Editing a nanobody against an Hpt domain-containing protein

The target is an Hpt domain-containing protein from Pacificibacter.

Target sequence: MINKKHSQTAIEQKLAQTLERTKQRFIVDLNHKIAEIETIQILIQNETERQNALARLAFITHRFSGIAATLGLQSIGDCAAEIEQQIASFIQTPTQLSILSGRIEKLLDLMEDAIVKAL

Starting nanobody, numbered sequentially along the chain: QVQLVESGGGSVQPGESLRLSCQASGRLDRFSSMAWYRQAPGKQRELVARIRSSGSRSYGDSAWGRFTISRDNTRNTVYLQMTSLNVEDTAVYYCNGRLSVDGDDDDPNLYWGRGTQVTVSS

Computed backbone of the complex, before any changes:
């Protein structure tokens, strides 16, 4: 009979390895997402492009808010959730767009810092 | 190959000011962001300031209200103006730049200078 404590430790070690691999893949992908979000930041200033760009941003931030905290990147997840909620509330005024742009800048800073710290 | 060279470090007394410079070997406008990081002995490297190609600036908690990042594209140089220095600002200061990523490259395209020492002591 396998010792319950020994089996539990082996399972915990496997889970930790899986989470670390998932985190490293997420961080590698952050570089591509930074470029995509920088493009979105330009496009939201153009009335014709804005709605499609906001939809792309909502998708990215939804994914970040769903997984980043589990990977130990809580600040990215929280910032992404704020952006997602603002998009869901509709962006109608220049003030709202300015607030969104500021949140996007903060998200980009957090993403870049995560890349730097992982290297 | 891109190179970043820091200068302007030195020894100063508390309350004094220093200006750090980071000169890039290529065109500065090819970087999507430029940043200053610092590392004190026994501590992790921390963000001091970042400036993006958009002109947006952000500051780490330790730098807030005292430091200013700026860029001069004609001189290919990024500056960090530091004021009201205190002993906790003693560190090696590193210039960091991130080039714009083409869509298929998994490389973060991060470039670092060798660092410049700032020492604040009475």
């Amino acid at each position: 009979m396998i010792n319950k404590k020994h089996s539990q430790t082996a399972i915990e070690q496997k889970l930790a390895q899986t989470l670390e691999r998932t985190k490293q893949r997420f961080i590698v992908d952050l570089n591509h997402k930074i470029a995509e979000i920088e493009t979105i930041q330009i496009l939201i200033q153009n009335e014709t492009e804005r709605q499609n760009a906001l939809a792309r941003l909502a998708f990215i931030t939804h994914r970040f808010s769903g997984i980043a905290a589990t990977l130990g990147l809580q600040s990215i997840g929280d910032c992404a959730a704020e952006i997602e909620q603002q998009i869901a509330s509709f962006i109608q005024t220049p003030t709202q767009l300015s607030i969104l742009s500021g949140r996007i800048e903060k998200l980009l800073d957090l993403m870049e810092d995560a890349i730097v710290k992982a290297l | 190959q891109v190179q970043l060279v820091e200068s302007g470090g030195g020894s100063v007394q508390p309350g004094e000011s220093l200006r750090l410079s980071c000169q890039a070997s290529g065109r500065l406008d090819r970087f999507s962001s430029m940043a200053w990081y610092r590392q004190a002995p026994g501590k992790q490297r921390e963000l001091v300031a970042r400036i993006r190609s958009s002109g947006s600036r952000s500051y780490g908690d330790s730098a807030w209200g005292r430091f200013t990042i700026s860029r001069d594209n004609t001189r290919n140089t990024v500056y960090l103006q530091m004021t009201s220095l205190n002993v906790e600002d003693t560190a090696v200061y590193y210039c960091n730049g991130r080039l714009s990523v083409d869509g298929d490259d998994d490389d973060p395209n991060l470039y670092w200078g060798r660092g410049t020492q700032v020492t604040v002591s009475s």

All the structures and binding outcomes that follow are computed predictions, not measurements.

Step 1. We begin in the nanobody's CDR3 with D106->L, and the calculation sees little difference from the starting design, our reference. The aspartate rests against target V28 and hydrogen-bonds to target H32, while the leucine finds no lasting partner. The backbone of binder D105 also lets go of H32. This design seems able to spare those contacts, but the edit offers no advantage and we leave it behind.

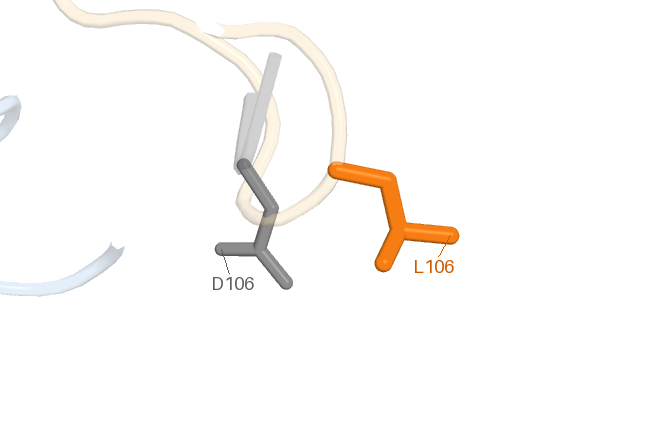
D106->L, with the old binder laid onto the new pose and no target residue near enough to draw; in the close-ups, old side chains are gray, new ones orange and target residues blue. Here and below, any dashes link polar atoms that lie close in one sampled model; the text goes by what most predictions agree on, which may be fewer bonds.

Step 2. Next come P108->F and L110->G, both in CDR3, and the pair underperforms in silico. The proline grazes target N31, I115 and L119, whereas the phenylalanine only brushes N31. The leucine lies against target V116, a contact glycine has no side chain to make. Framework residue Y37 also loses its hydrogen bond to target D113. Reduced cover of a hydrophobic patch is a plausible cause, though we cannot divide the blame between the edits. Neither is kept.

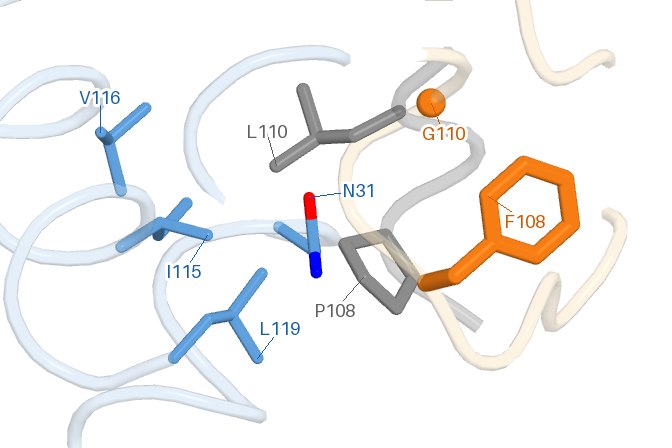
P108->F and L110->G, shown with target N31, I115, V116 and L119.

Step 3. In CDR2, S58->R comes out level with the reference in the calculation. The serine's hydrogen bond to target D109 gives way to a salt bridge and packing against the same residue, and binder R98 now leans on target E112. Why no benefit from pairing charges? Perhaps because binder R50 and R52 already engage D109, leaving little for another arginine to add. The reference stands.

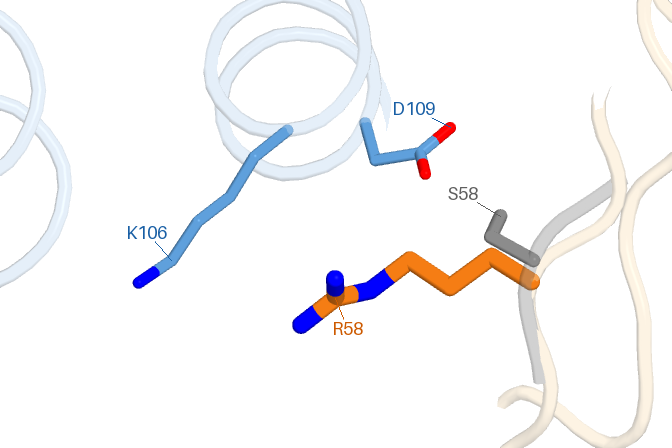
S58->R, shown with target K106 and D109.

Step 4. Combining R50->H in CDR2 with D107->L in CDR3 brings a large predicted loss. In the reference, R50 forms salt bridges with target D109 and E112, and the backbone of D107 hydrogen-bonds to target N31. The variant cannot be placed reliably on the target, so we have no new contacts to read. Histidine is shorter than arginine and mostly uncharged, which makes it a suspect, but this step does not isolate it. We discard both edits.

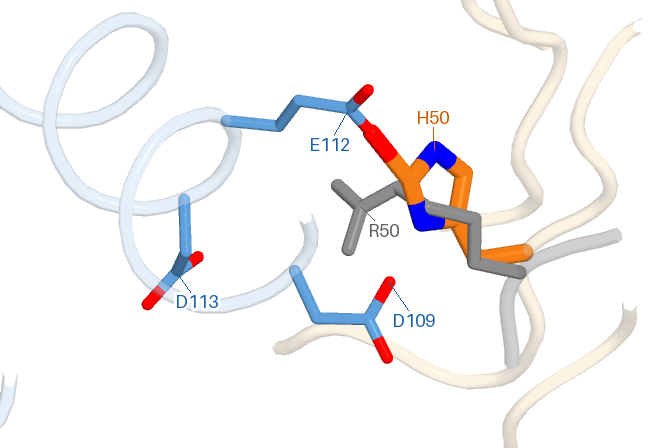
R50->H, shown with target D109, E112 and D113.

Step 5. Now take R52->Y in CDR2, which the calculation strongly disfavors. This arginine sits in an acidic cluster, making salt bridges with target E38, E105, D109 and E112. It also lies against target L108 and hydrogen-bonds to its backbone. With tyrosine, no dependable binding arrangement emerges. A neutral ring presumably cannot replace a long, positively charged side chain among these carboxylates, and we keep R52.

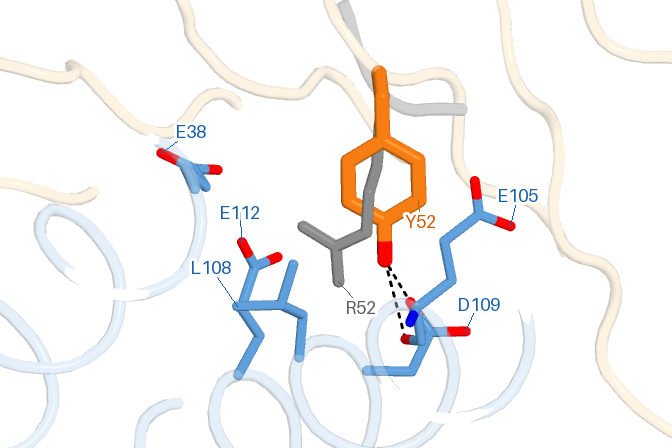
R52->Y, shown with target E38, E105, L108, D109 and E112.

Step 6. Back in CDR3, G103->D and D104->T together leave the predicted result essentially unchanged. The glycine's backbone hydrogen bond to target H32 fades to a glancing contact with the aspartate. At position 104, an already faint contact with H32 disappears. This stretch of the loop appears to contribute little, and the reference stays as it is.

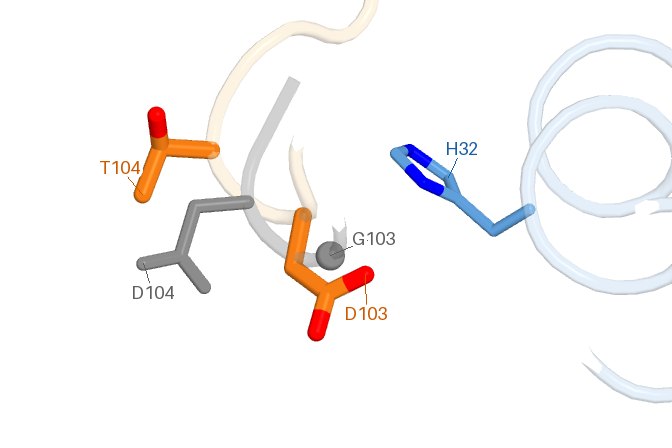
G103->D and D104->T, shown with target H32.

Step 7. The CDR2 edit S58->A gives a predicted gain. Where serine hydrogen-bonds to target D109, alanine simply sits against it. Elsewhere, binder R52 loses its salt bridge to D109, and the backbone of binder D105 loses its bond to target H32, so the contacts do not readily explain the gain. Taken with the arginine in step 3, the result suggests that a polar bond from this position is unnecessary and that a small side chain fits well. The A58 design becomes the reference.

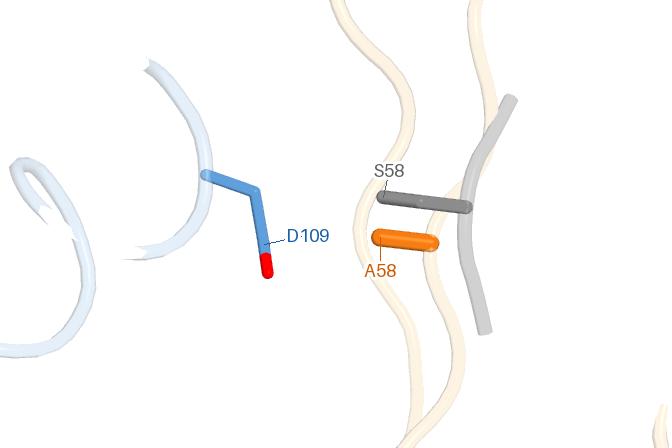
S58->A, shown with target D109.

Step 8. With G103->H in CDR3, the calculation has no real preference. In the current reference the glycine only skims target H32, and the histidine does the same. There is evidently room for a ring here, but it picks up no useful interaction, so the glycine stays.

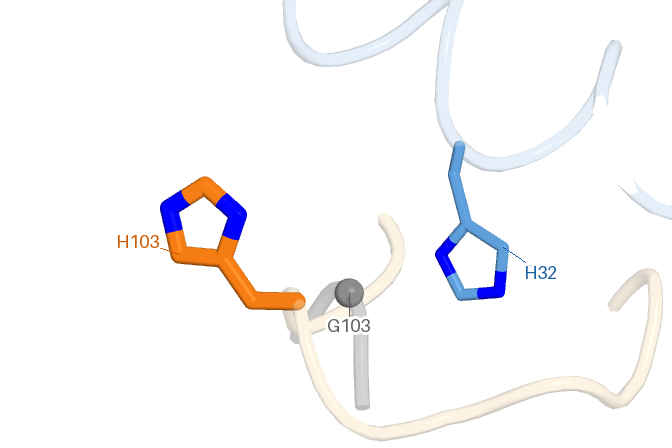
G103->H, shown with target H32.

Step 9. We pair R30->S in CDR1 with N109->H in CDR3, and this variant outperforms the reference in silico. Neither position holds a persistent contact with the target, before or after, so direct contacts offer no explanation. An effect on loop shape or overall charge is conceivable, but we cannot say which edit is responsible. Both go forward with A58 as the new reference.

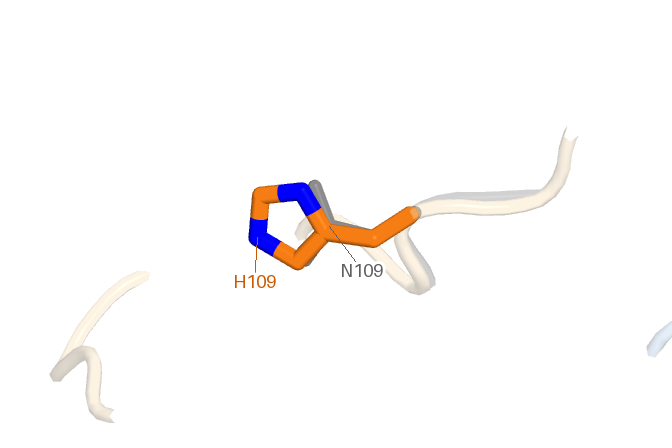
N109->H, with no target residue close enough to be drawn.

Step 10. We return to D106->L in CDR3, and on this reference it produces a large predicted loss. The aspartate again meets target V28 and hydrogen-bonds to target H32. The leucine rests on H32, but it cannot form that bond and no longer contacts V28. In step 1, giving up these interactions made little difference. The intervening edits may have made the loop more dependent on them, though the contacts do not show how. We keep D106, and note that an edit's effect can change with the sequence around it.

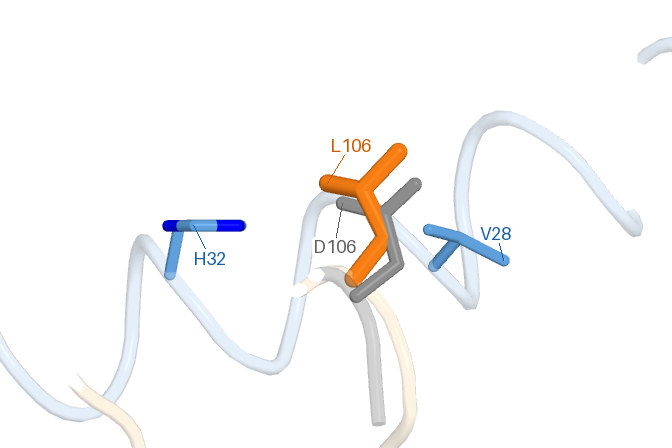
D106->L, shown with target V28 and H32.

Step 11. Here A58->S in CDR2 and H109->N in CDR3 restore the starting residues at those positions, and the combination is strongly disfavored by the calculation. Serine regains its hydrogen bond to target D109, and binder R52 bonds to the backbone of target L108, while binder position 109 stays out of contact. So added hydrogen bonds do not guarantee a better prediction. The result agrees with step 7 and suggests that S30 alone is not enough, but it does not separate the two reversions. A58 and H109 remain.

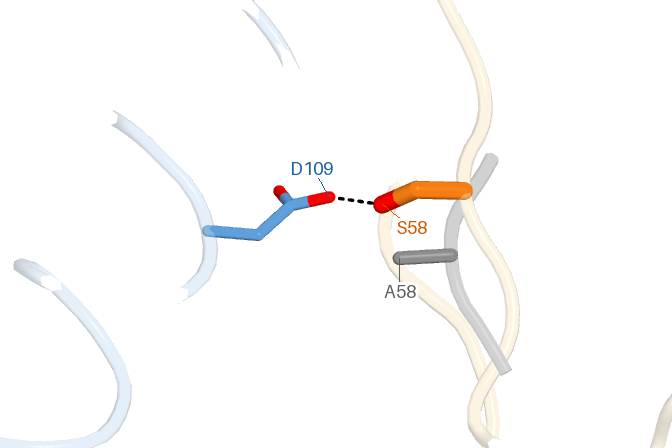
A58->S, shown with target D109.

Step 12. The calculation favors the next edit, S56->Y in CDR2. Serine contacts only target E105, while tyrosine lies against both E105 and target K106. Binder R50 also gains packing against target D109. Glutamate and lysine have nonpolar stretches below their charged tips, and a broad aromatic ring can cover these, which probably accounts for the improvement. Y56 joins the reference.

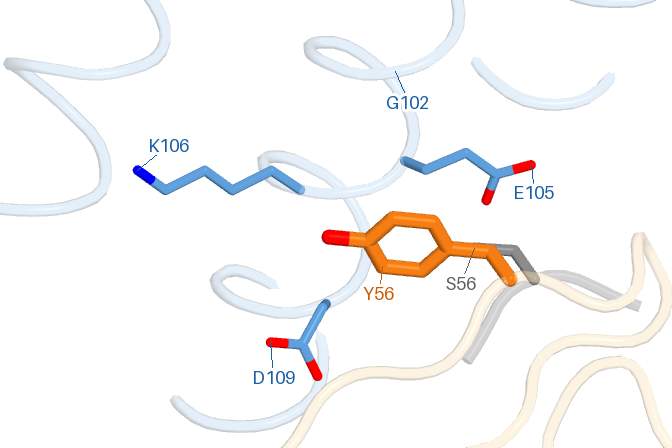
S56->Y, shown with target G102, E105, K106 and D109.

Step 13. In CDR3, R98->L underperforms by a wide margin in silico. The arginine hydrogen-bonds to target N31, including its backbone, and lies along target I34 and E112. Leucine keeps the E112 contact and reaches target I115, while binder P108 and L110 settle against target L119. But the bonds to N31 vanish, including the one from binder D107, and in CDR2, R50 loses its packing on target D109 and Y56 its contact with target K106. The new hydrophobic contacts apparently cannot make up for a polar anchor that helps seat the whole nanobody. R98 is retained.

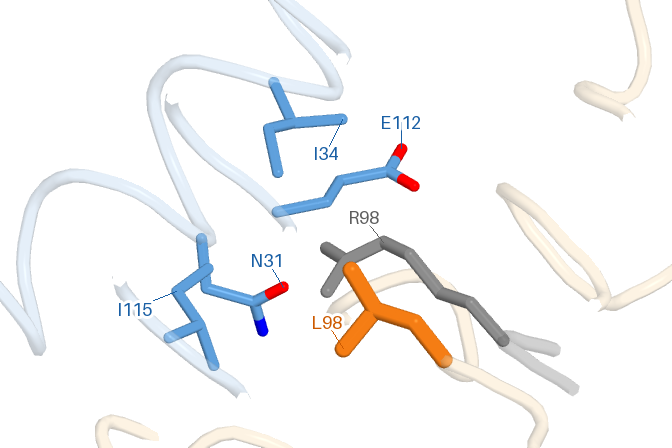
R98->L, shown with target N31, I34, E112 and I115.

Step 14. Trying R52->Y on the current reference, we get a steep predicted loss. The CDR2 arginine now pairs with target E38, E105 and E112 and lies against target L108. As in step 5, the tyrosine variant has no trustworthy placement. The gains made elsewhere do not seem to relieve the need for this charge, and the edit is dropped.

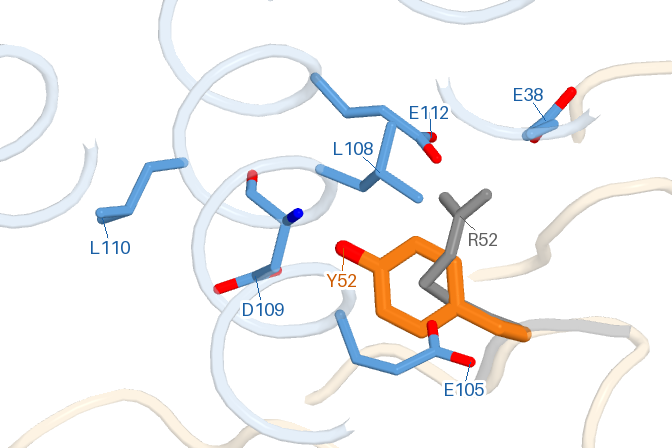
R52->Y, with the variant laid onto the earlier design's pose beside target E38, E105, L108, D109, L110 and E112.

Step 15. G103->K in CDR3 is a draw in silico. Neither glycine nor lysine stays in touch with the target. Nearby, binder D104 gains a hydrogen bond to target H32, while the backbone of binder D107 loses its bond to target N31. Position 103 has now accepted an acid, a ring and a base with little predicted effect. We stay with glycine.

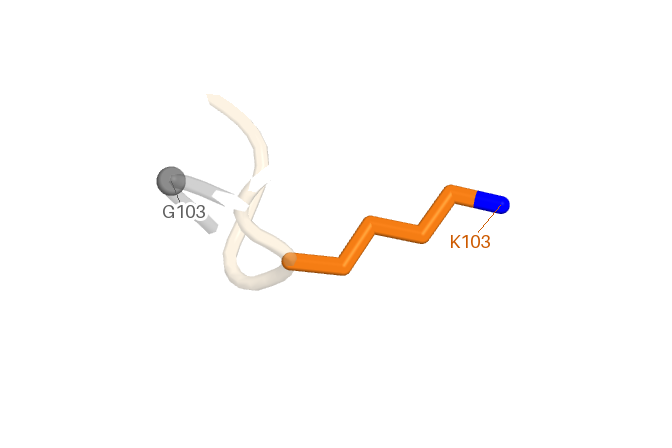
G103->K, with the old binder laid onto the new pose and no target residue within drawing range.

Step 16. For R52->F in CDR2, the predicted loss is severe. The nanobody adopts a different pose, in which the phenylalanine rests on target I115 and V116 in place of the arginine's partners, target E38, E105, L108 and E112. Those hydrophobic contacts belong to another arrangement, so we should not read them as additions to the existing interface. The reference is unchanged.

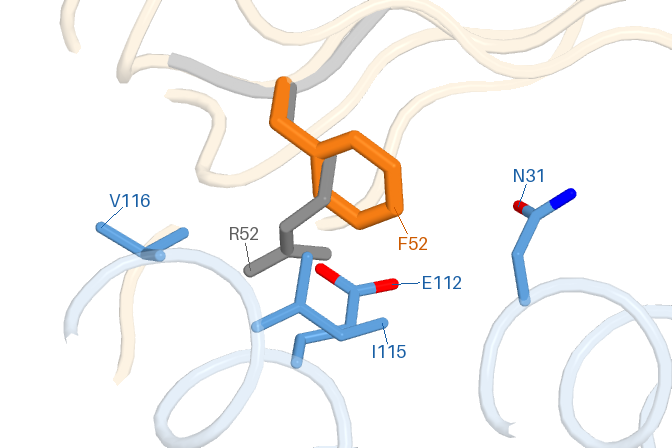
R52->F, with the old binder laid onto the new pose beside target N31, E112, I115 and V116.

Step 17. R52->I, at the same CDR2 position, is heavily disfavored by the calculation. Isoleucine might seem a match for target L108, but it cannot form salt bridges with the surrounding glutamates, and no convincing complex is predicted. Aromatic and aliphatic replacements fare alike, pointing to arginine's charge and reach as the likely requirements. R52 stays.

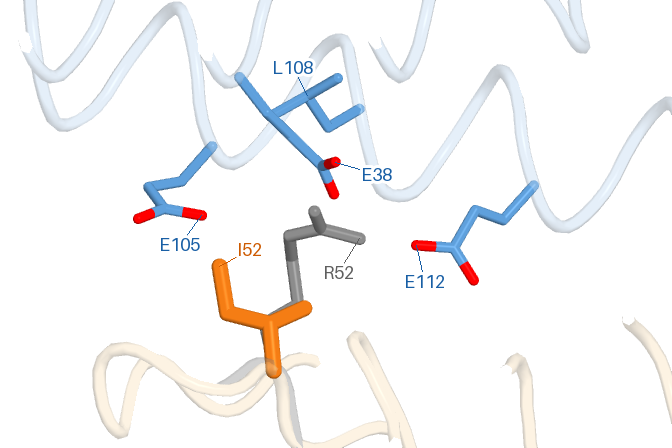
R52->I, with the variant laid onto the earlier design's pose beside target E38, E105, L108 and E112.

Step 18. The CDR2 edit R50->G falls far below the reference in silico. The arginine both lies against target D109 and E112 and forms salt bridges with them. Glycine can do neither, and the predicted placement becomes unreliable. This single edit shows the model's dependence on R50, which step 4 could only suggest. We keep the arginine.

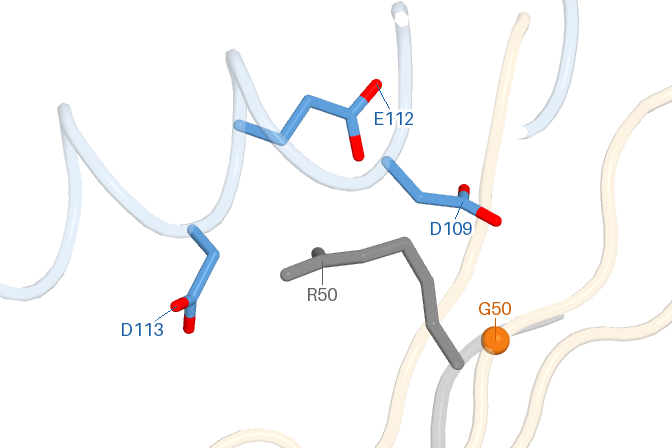
R50->G, shown with target D109, E112 and D113.

The best design overall is the reference from step 12, carrying R30->S, S56->Y, S58->A and N109->H. The calculation favors it strongly over the start and models its interface with confidence.

Final sequence: QVQLVESGGGSVQPGESLRLSCQASGRLDSFSSMAWYRQAPGKQRELVARIRSSGYRAYGDSAWGRFTISRDNTRNTVYLQMTSLNVEDTAVYYCNGRLSVDGDDDDPHLYWGRGTQVTVSS

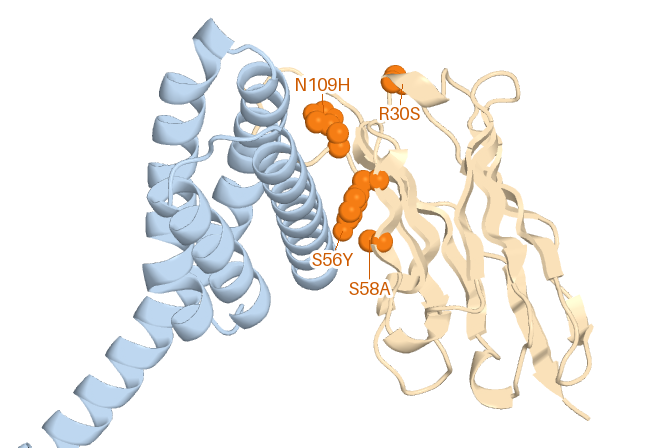
The whole final complex, with the target in pale blue, the binder in pale orange and the side chains that differ from the start as orange spheres.

So what does this target want? Above all, the predictions favor long, positively charged side chains facing its acidic helical surface: binder R50 against target D109 and E112, and binder R52 among target E38, E105 and E112. They also favor binder R98, which hydrogen-bonds to target N31 and lies along I34. Around that core, they prefer an aromatic ring at binder 56, covering target E105 and K106, and a small alanine at binder 58, beside target D109. S30 and H109 in the binder are favored as a pair, for reasons the contacts leave open.

The final model also has hydrogen bonds from binder S33, S54 and Y37 to target E112, E105 and D113 respectively. Binder Y37 and W112 cover target V116, and binder P108 meets target I115. None of these binder residues was edited alone, so their individual importance is untested.

The predictions argue against replacing the arginines at binder 50, 52 and 98 with uncharged residues, and against changing binder P108 and L110 together to phenylalanine and glycine. In the improved design they also favor keeping the aspartate at binder 106, next to target V28 and H32. Binder 103 tolerates varied side chains without predicted benefit, and an extra salt bridge or hydrogen bond at binder 58 earns no advantage in the calculation.